The target is the flagellar biosynthesis protein FlgN from Clostridium.

Target sequence: MVEELKKILIEEERELKGLLDLLDKQYELTIKKEIYALESIVEDIISKNKDVAETEVKRRKLLGNNSISDVVINSQDKELDEIYRRIQKLLNEIKLQKDTNEILIKQQLSFTNKILSLINPKRNVTTYNSYGNIKR

Starting nanobody, numbered sequentially like the target: QVQLVESGGGLVRPGGSLRLSCAASGSDFILYALGWYRQAPGKQRELVARIGFFGITAYADSVKGRFTISRDNAKNAVYLQMNSLKPEDTAVYYCNARGLNNPSDDYWGQGTQVTVSS

Computed backbone of the complex, before any changes:
């Protein structure tokens, strides 16, 4: 169990490092307003999150009802403890960067939409009938 | 969580036009990429058009030049203007919303029937 748990956690650590790198890039693209790259990187981030989730399913199946923190403590395995600590640090960094990025992106989008609404308040009104004729 | 309701489907002659609407309820609509998919009987669901968070669009080759996707963030709505309709456009059309960073933020409407027939 301990050696298999180490393998799963090492895989998860690698995936989390990749996710943090993508989130760091997302932050930079947001600051630089690189719109096309921002659209593209979202797919990469979603894909990496799916990889992390799949690895977490493997870990849950291995541990069953056991708490990961209890398994790490009771093993008295220094290497397992170090891997687990690195993962906890990565998770905290990821959460901070993700929350920051979402706030910045939402603020940028909200501001843009507000400006467009003030400049062209009629832009969102279109009427047509149900069978291919444009209604007056 | 996001709920999606399509409208604007119906029966139309070849060469005619329809405009599909999708109303979204829930929080943070501007953080969703939106799309229209369609499924004809016996076929797999296929992408028709997508519009991203920043308004960048993509279209299936079969609809380029005829269909236009747009979004109205003030009304929490996405639209599909369908012009020069062909019998092969006959399908159930589905609205999709996909969140910024979370793969579980993937929501679908119930669909609206579009029938192109003489």
């Amino acid at each position: 169990m301990v050696e298999e748990l180490k393998k799963i956690l090492i895989e998860e650590e690698r995936e989390l490092k990749g996710l943090l790198d993508l989130l760091d890039k997302q932050y930079e693209l947001t600051i630089k307003k690189e719109i096309y790259a921002l659209e593209s990187i979202v797919e990469d981030i979603i894909s990496k999150n799916k990889d992390v989730a799949e690895t977490e399913v493997k870990r849950r199946k291995l541990l069953g009802n056991n708490s990961i923190s209890d398994v790490v403590i009771n093993s008295q395995d220094k290497e397992l403890d170090e891997i687990y600590r690195r993962i906890q640090k990565l998770l905290n960094e990821i959460k901070l960067q993700k929350d920051t990025n979402e706030i910045l992106i939402k603020q940028q989008l909200s501001f843009t939409n507000k400006i467009l609404s003030l400049i062209n308040p009629k832009r969102n009104v279109t009427t047509y009938n149900s069978y291919g004729n444009i209604k007056r | 969580q996001v709920q999606l309701v399509e409208s604007g489907g119906g029966l139309v002659r070849p060469g005619g036009s329809l405009r599909l609407s999708c109303a979204a309820s829930g929080s943070d609509f501007i953080l969703y990429a939106l799309g229209w998919y369609r499924q004809a009987p016996g076929k797999q669901r296929e992408l028709v058009a997508r519009i991203g968070f920043f308004g960048i669009t993509a279209y299936a080759d079969s609809v380029k030049g005829r269909f236009t996707i747009s979004r109205d963030n003030a009304k929490n709505a996405v639209y599909l203007q369908m012009n020069s309709l062909k019998p092969e456009d006959t399908a159930v059309y589905y609205c999709n919303a996909r969140g910024l960073n979370n793969p579980s933020d993937d929501y679908w409407g119930q669909g609206t029937q579009v029938t192109v027939s003489s």

All structures and changes in binding described here are computed, and none has been measured.

With the binder's phenylalanine 54 changed to asparagine in CDR2, the target is predicted to be engaged far worse than by the starting design. Phe54 lies against target Ile35, Leu38, Glu39 and Leu109, and its backbone hydrogen-bonds to Glu39. The candidate cannot be placed reliably on the target, so loss of this largely nonpolar packing is only a possible cause.

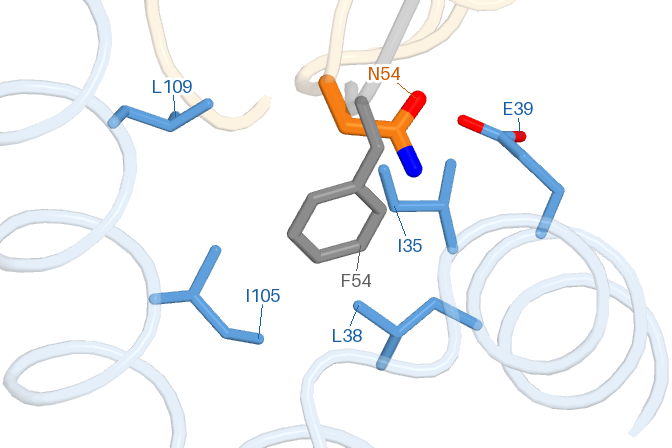
Phenylalanine 54 (gray, old) to asparagine (orange, new), with target Ile35, Leu38, Glu39 and Leu109 in blue. Dashes in these pictures mark polar contacts in a single prediction; the text goes by what most predictions agree on, which may be fewer bonds.

Changing phenylalanine 54 to serine probably leaves the nanobody binding just as tightly as the starting design. In a shifted pose, Ser54 keeps the backbone bond to target Glu39, adds a side-chain bond to it and touches Tyr36. Binder Leu31 and Phe53 gain packing, which may help offset the missing ring and the contacts lost by Asn73 and Arg98. The starting design is retained.

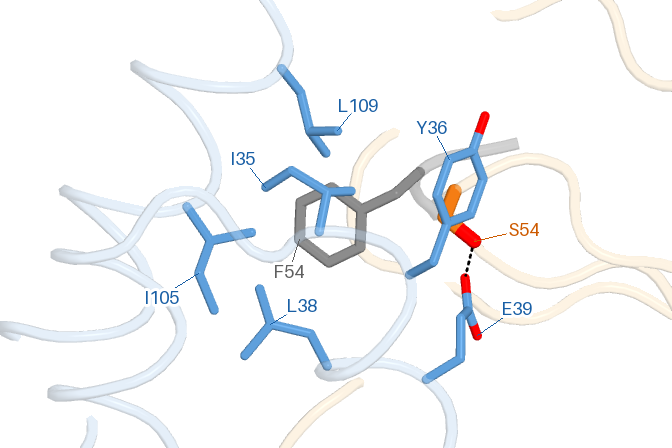
Phenylalanine 54 to serine, beside target Ile35, Tyr36, Leu38 and Glu39.

Predicted binding after changing phenylalanine 53 to isoleucine, also in CDR2, is better than that of the starting design. Phe53 meets target Val42 and Leu109 and bonds through its backbone to Glu39, whereas Ile53 only grazes the surface. Binder Phe54 gains target Ile105, while framework Asn73 loses target Asn113. These contacts do not readily explain the gain. The substitution is carried forward.

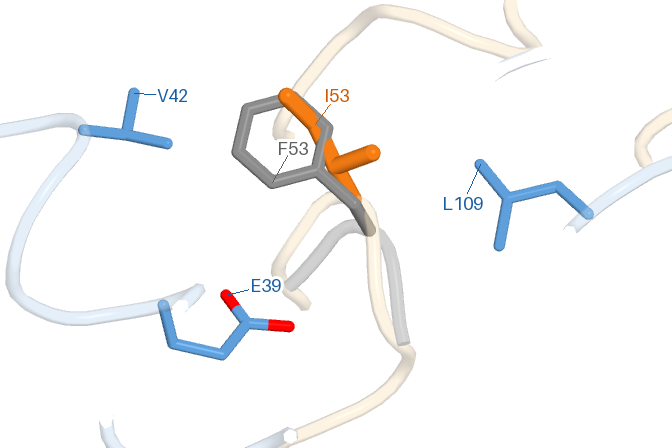
Phenylalanine 53 to isoleucine, near target Glu39, Val42 and Leu109.

If we change isoleucine 30 to tyrosine in CDR1 and phenylalanine 54 to histidine, we can expect much looser binding than with the best design so far. Tyr30 keeps target Lys106 and Leu109 but loses Ser110. His54 adds a hydrogen bond to target Glu39 but loses Ile105, and binder Gly55 and Ile56 give up their backbone bonds to that glutamate. Neither substitution can be blamed alone.

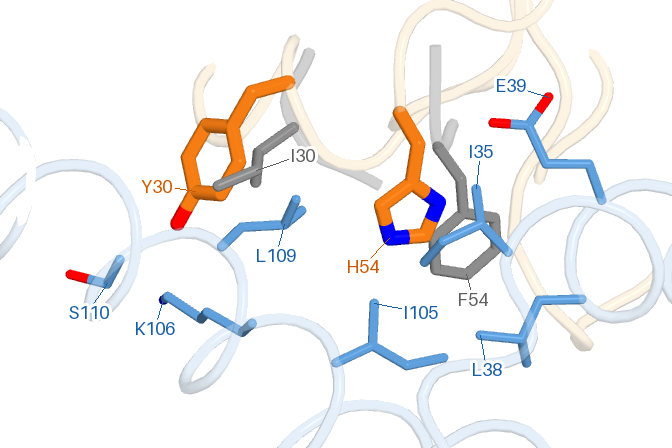
Isoleucine 30 to tyrosine and phenylalanine 54 to histidine, with target Glu39, Ile105, Leu109 and Ser110.

With aspartate 28 to isoleucine in CDR1 and proline 103 to glycine in CDR3, the modelled engagement is far worse than that of the best design so far. Ile28 cannot form the aspartate's salt bridge to target Lys106, and Gly103 loses the proline's packing against target Ile46, Asn49 and Lys50. Either loss could matter, as could the flexibility glycine gives a loop.

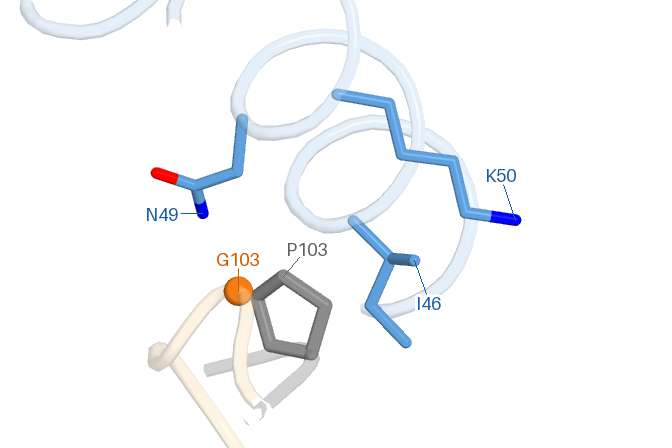
Proline 103 to glycine, opposite target Ile46, Asn49 and Lys50.

Changing leucine 100 to isoleucine in CDR3 is likely to leave the nanobody binding less tightly. Leu100 spans target Val42, Glu102 and Ile105, but its isomer reaches only Val42. Branching nearer the backbone may fit this surface less well: the pose moves, and the salt bridges from binder Asp28 and Arg98 to target Lys106 and Glu43 disappear.

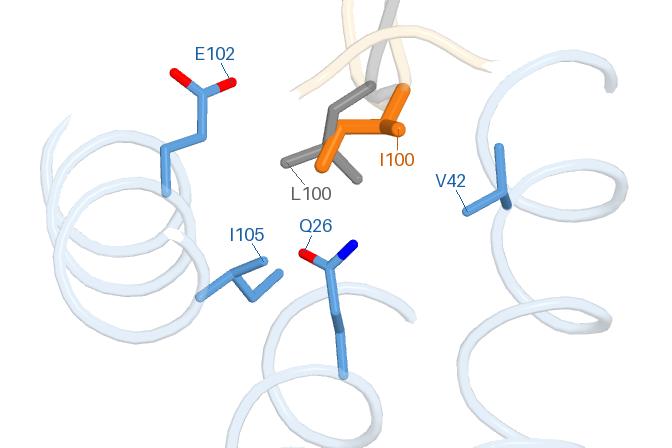
Leucine 100 to isoleucine, among target Val42, Glu102 and Ile105.

Computed binding after changing glycine 52 to phenylalanine in CDR2 is far worse than that of the best design so far. The ring rests on target Glu39, which glycine scarcely reaches, and the pose shifts. Binder Gly55 and Ile56 lose their backbone bonds to that glutamate, although Ile53 gains one. The added bulk may disturb the seating of the loop.

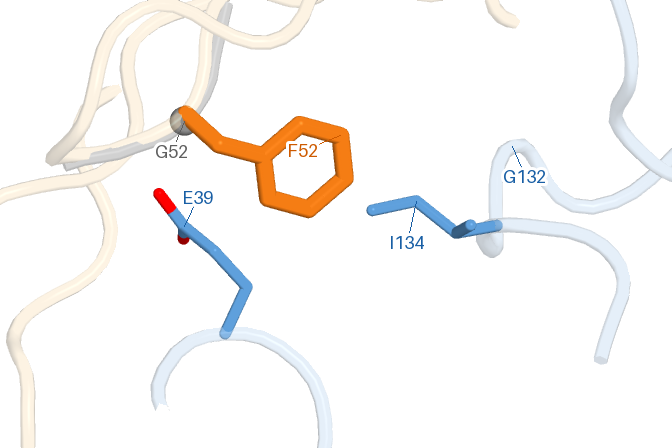
Glycine 52 to phenylalanine near target Glu39, Gly132 and Ile134, with the earlier binder superimposed on the new pose.

If we change isoleucine 53 to valine, the prediction is steady binding. Both side chains merely brush target Glu39 and Leu109, which may be why one carbon fewer matters little. Elsewhere, binder Leu31 picks up target Glu102 as binder Leu100 loses Glu102 and Ile105. Isoleucine stays.

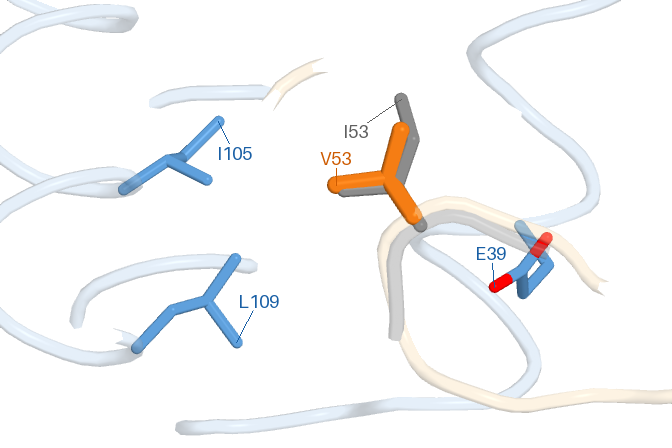
Isoleucine 53 to valine, near target Glu39, Ile105 and Leu109.

With isoleucine 53 to glutamate and isoleucine 56 to glutamate in CDR2, the target is predicted to be engaged far worse than by the best design so far. Ile53 makes little contact, but Ile56 covers target Ile35, Tyr36 and Glu39. No dependable pose emerges for the candidate. Repulsion between the new carboxylates and target Glu39 is a plausible cause, as is lost nonpolar packing.

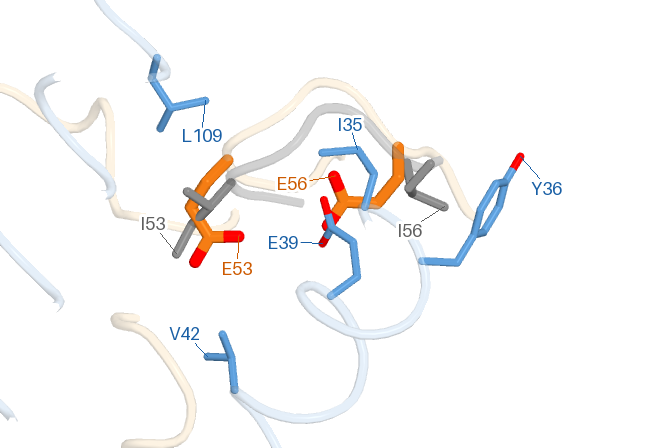
Isoleucines 53 and 56 to glutamate, overlaid on the earlier pose beside target Ile35, Tyr36 and Glu39.

Changing the binder's asparagine 101 to phenylalanine in CDR3 is expected to leave it binding much less tightly. The asparagine hydrogen-bonds to target Gln26 and touches Ile45. The ring reaches more widely, to target Leu23, Gln26, Lys98, Asn101 and Glu102, but cannot make that bond. The pose also shifts, costing binder Asp28 its salt bridge and Leu100 much of its packing, and these losses seem to outweigh the new contacts.

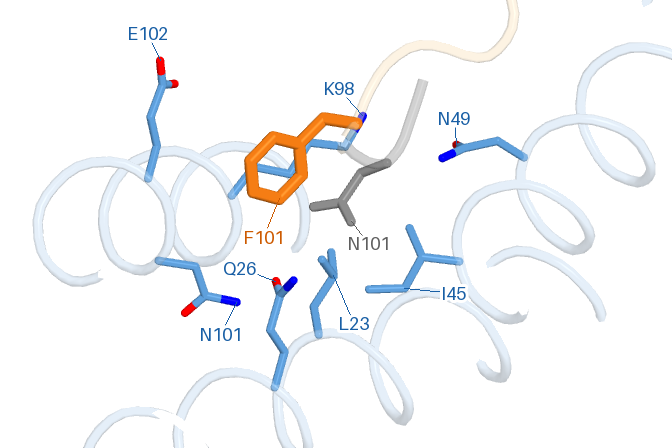
Binder asparagine 101 to phenylalanine, with target Leu23, Gln26, Ile45 and Lys98.

After changing leucine 100 to methionine and asparagine 101 to tyrosine, predicted binding is better than that of the best design so far. Met100 keeps target Val42 and Ile105 but releases Glu102. Tyr101 lies against target Leu23, Gln26, Ile45, Lys98 and Glu102 while preserving the hydrogen bond to Gln26, so it appears to combine a ring's breadth with a polar anchor. This candidate alone cannot apportion the credit, and both substitutions are carried forward.

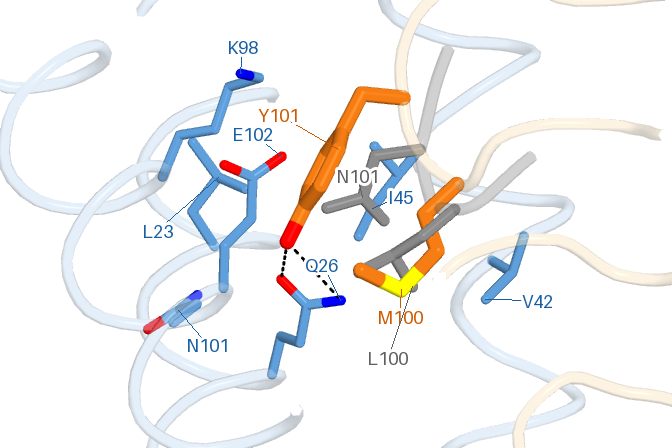
Leucine 100 to methionine and asparagine 101 to tyrosine, with target Leu23, Gln26, Val42 and Ile45.

If we change leucine 31 to histidine in CDR1 and arginine 50 to histidine in CDR2, we can expect much looser binding. Leu31 contacts target Glu102, Ile105 and Lys106, of which His31 keeps only the lysine. Arg50 has no consistent partner, and His50 just skims target Glu43. The pose moves and CDR3 loses some packing. The contacts point toward position 31, though its effect is not isolated.

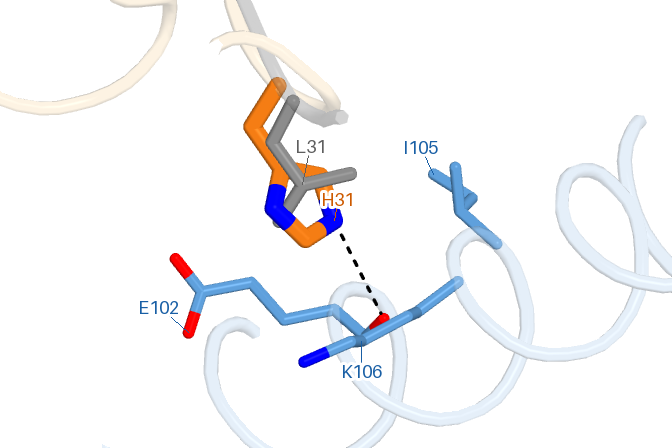
Leucine 31 to histidine, facing target Glu102, Ile105 and Lys106.

With isoleucine 53 changed to histidine, the modelled engagement is better than that of the best design so far. By now Ile53 holds target Glu39 through its backbone alone. His53 keeps that bond, adds one from its side chain and settles against target Glu39 and Val42. A ring that can donate a hydrogen bond seems well suited to a carboxylate beside a nonpolar patch. Histidine is carried forward.

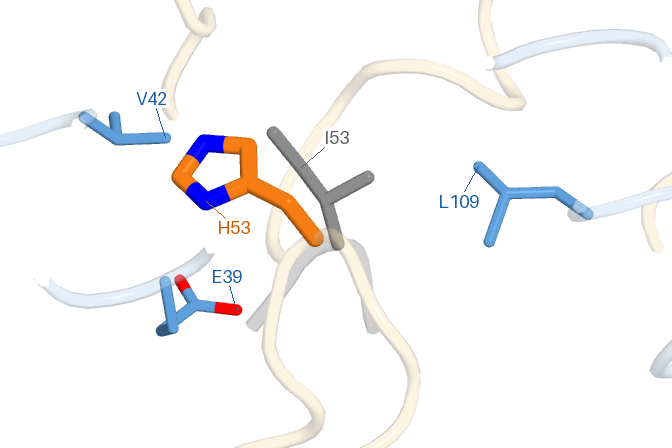
Isoleucine 53 to histidine, beside target Glu39, Val42 and Leu109.

Returning methionine 100 to leucine and tyrosine 101 to asparagine is predicted to leave the nanobody binding much less tightly. Leu100 trades target Val42 for Glu102. Binder Asn101 hydrogen-bonds to target Gln26, Asn49 and Lys98 but lacks the ring's contacts with Ile45 and Glu102. The altered pose also brings binder Asp105 near target Glu102, so repulsion may compound the reduced packing.

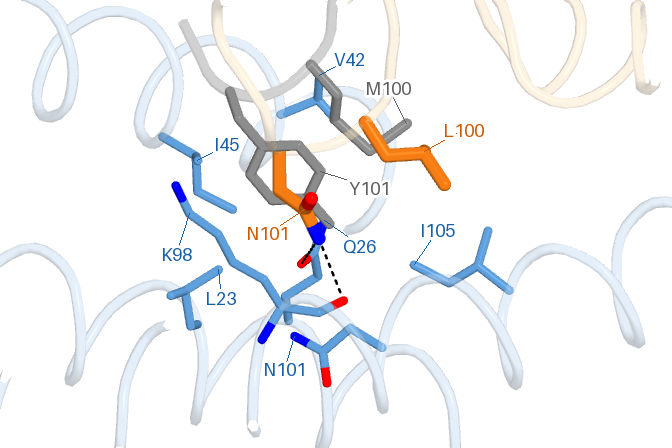
Methionine 100 to leucine and tyrosine 101 to asparagine, with target Gln26, Val42, Ile45 and Lys98.

Computed binding after changing proline 103 to tyrosine is on par with that of the best design so far. Proline touches target Ile46 and Lys50, and tyrosine only Lys50. Other contacts hold, suggesting some tolerance at this CDR3 position. Proline stays.

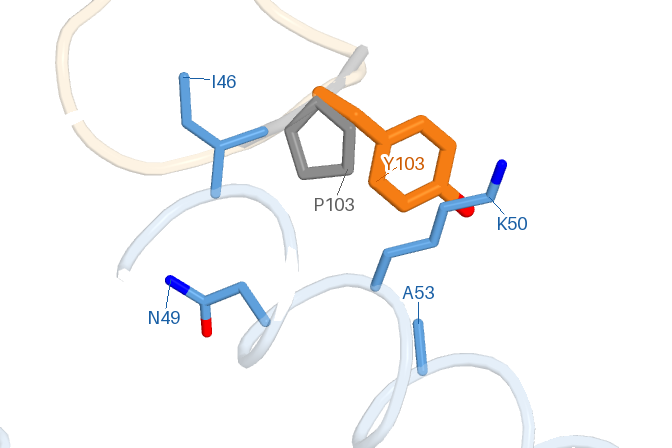
Proline 103 to tyrosine, near target Ile46, Asn49, Lys50 and Ala53.

If we return tyrosine 101 to asparagine on its own, the prediction is looser binding. The asparagine keeps the backbone bond to target Asn49 and contact with Lys98, but loses Leu23, Gln26, Ile45 and Glu102. This isolates a contribution from tyrosine. The decline is smaller than when position 100 also reverts, which suggests that methionine helps too.

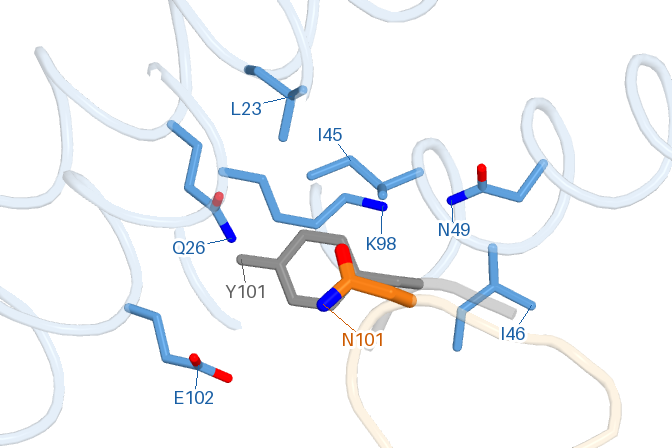
Tyrosine 101 to asparagine, among target Leu23, Gln26, Asn49 and Lys98.

With glycine 52 to arginine and methionine 100 to aspartate in place, the target is expected to be engaged far worse than by the best design so far. The candidate has no trustworthy pose from which to read contacts. Arginine may crowd CDR2 where glycine sits near target Glu39, and aspartate would put a charge where methionine meets target Val42 and Ile105. Either could be responsible.

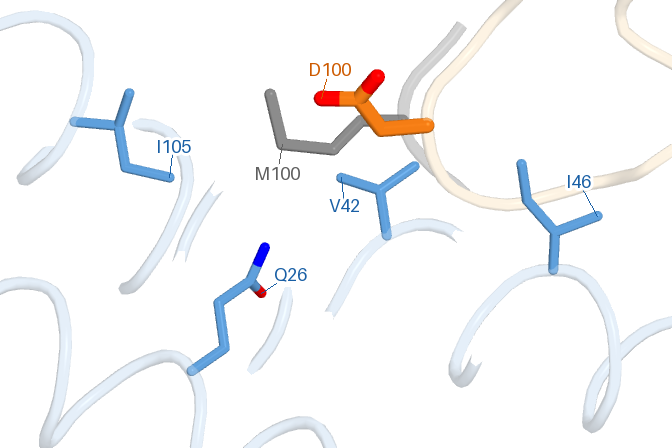
Methionine 100 to aspartate, with target Gln26, Val42, Ile46 and Ile105.

Changing glycine 52 to tyrosine and phenylalanine 54 to valine is predicted to leave the nanobody binding much less tightly. Tyr52 leans on target Glu39 in a shifted pose, while Val54 makes only glancing contact where the ring covered target Leu38, Glu39, Ile105 and Leu109. The result agrees with a penalty for bulk at position 52, but the two effects cannot be separated.

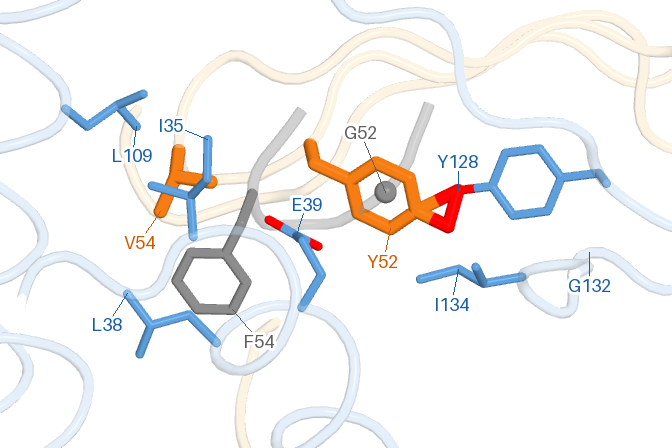
Glycine 52 to tyrosine and phenylalanine 54 to valine, with target Ile35, Leu38, Glu39 and Leu109.

The best design overall carries phenylalanine 53 to histidine, leucine 100 to methionine and asparagine 101 to tyrosine. Its interface is modelled with confidence, and its predicted binding is far better than that of the starting nanobody.

Final sequence: QVQLVESGGGLVRPGGSLRLSCAASGSDFILYALGWYRQAPGKQRELVARIGHFGITAYADSVKGRFTISRDNAKNAVYLQMNSLKPEDTAVYYCNARGMYNPSDDYWGQGTQVTVSS

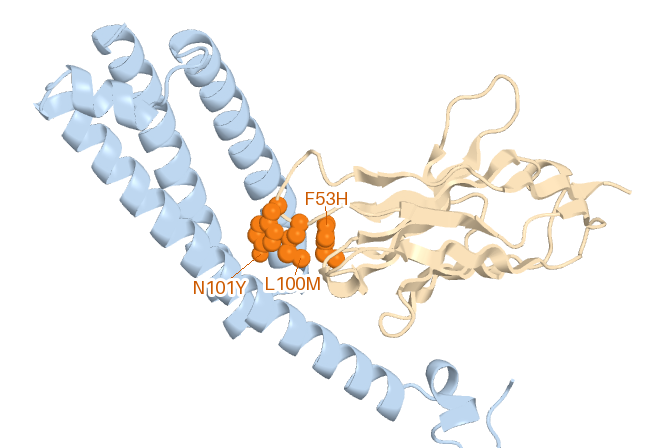
The final complex, with the target pale blue, the binder pale orange and its substituted His53, Met100 and Tyr101 side chains as orange spheres.

The predictions favor a binder that covers the nonpolar faces of FlgN's helices while pairing with the polar groups among them. In CDR3, this means a hydrogen-bonding ring at 101, where tyrosine meets target Leu23, Gln26 and Ile45, and a flexible nonpolar chain at 100, where methionine spans target Val42 and Ile105. In CDR2, they favor glycine at 52, histidine at 53 to bond with target Glu39, and isoleucine at 56 against target Ile35 and Tyr36. Phenylalanine serves at 54, although serine matches it in the starting design. In CDR1, the favored design retains Asp28 opposite target Lys106 and aliphatic side chains at 30 and 31, though these positions are varied only in paired substitutions. Position 103 accepts proline or tyrosine.

The predictions disfavor bulk at 52, asparagine at 54, isoleucine at 100 and a ring without the hydroxyl at 101. Less certainly, they also disfavor acidic side chains near target Glu39 or against the patch formed by target Val42 and Ile105.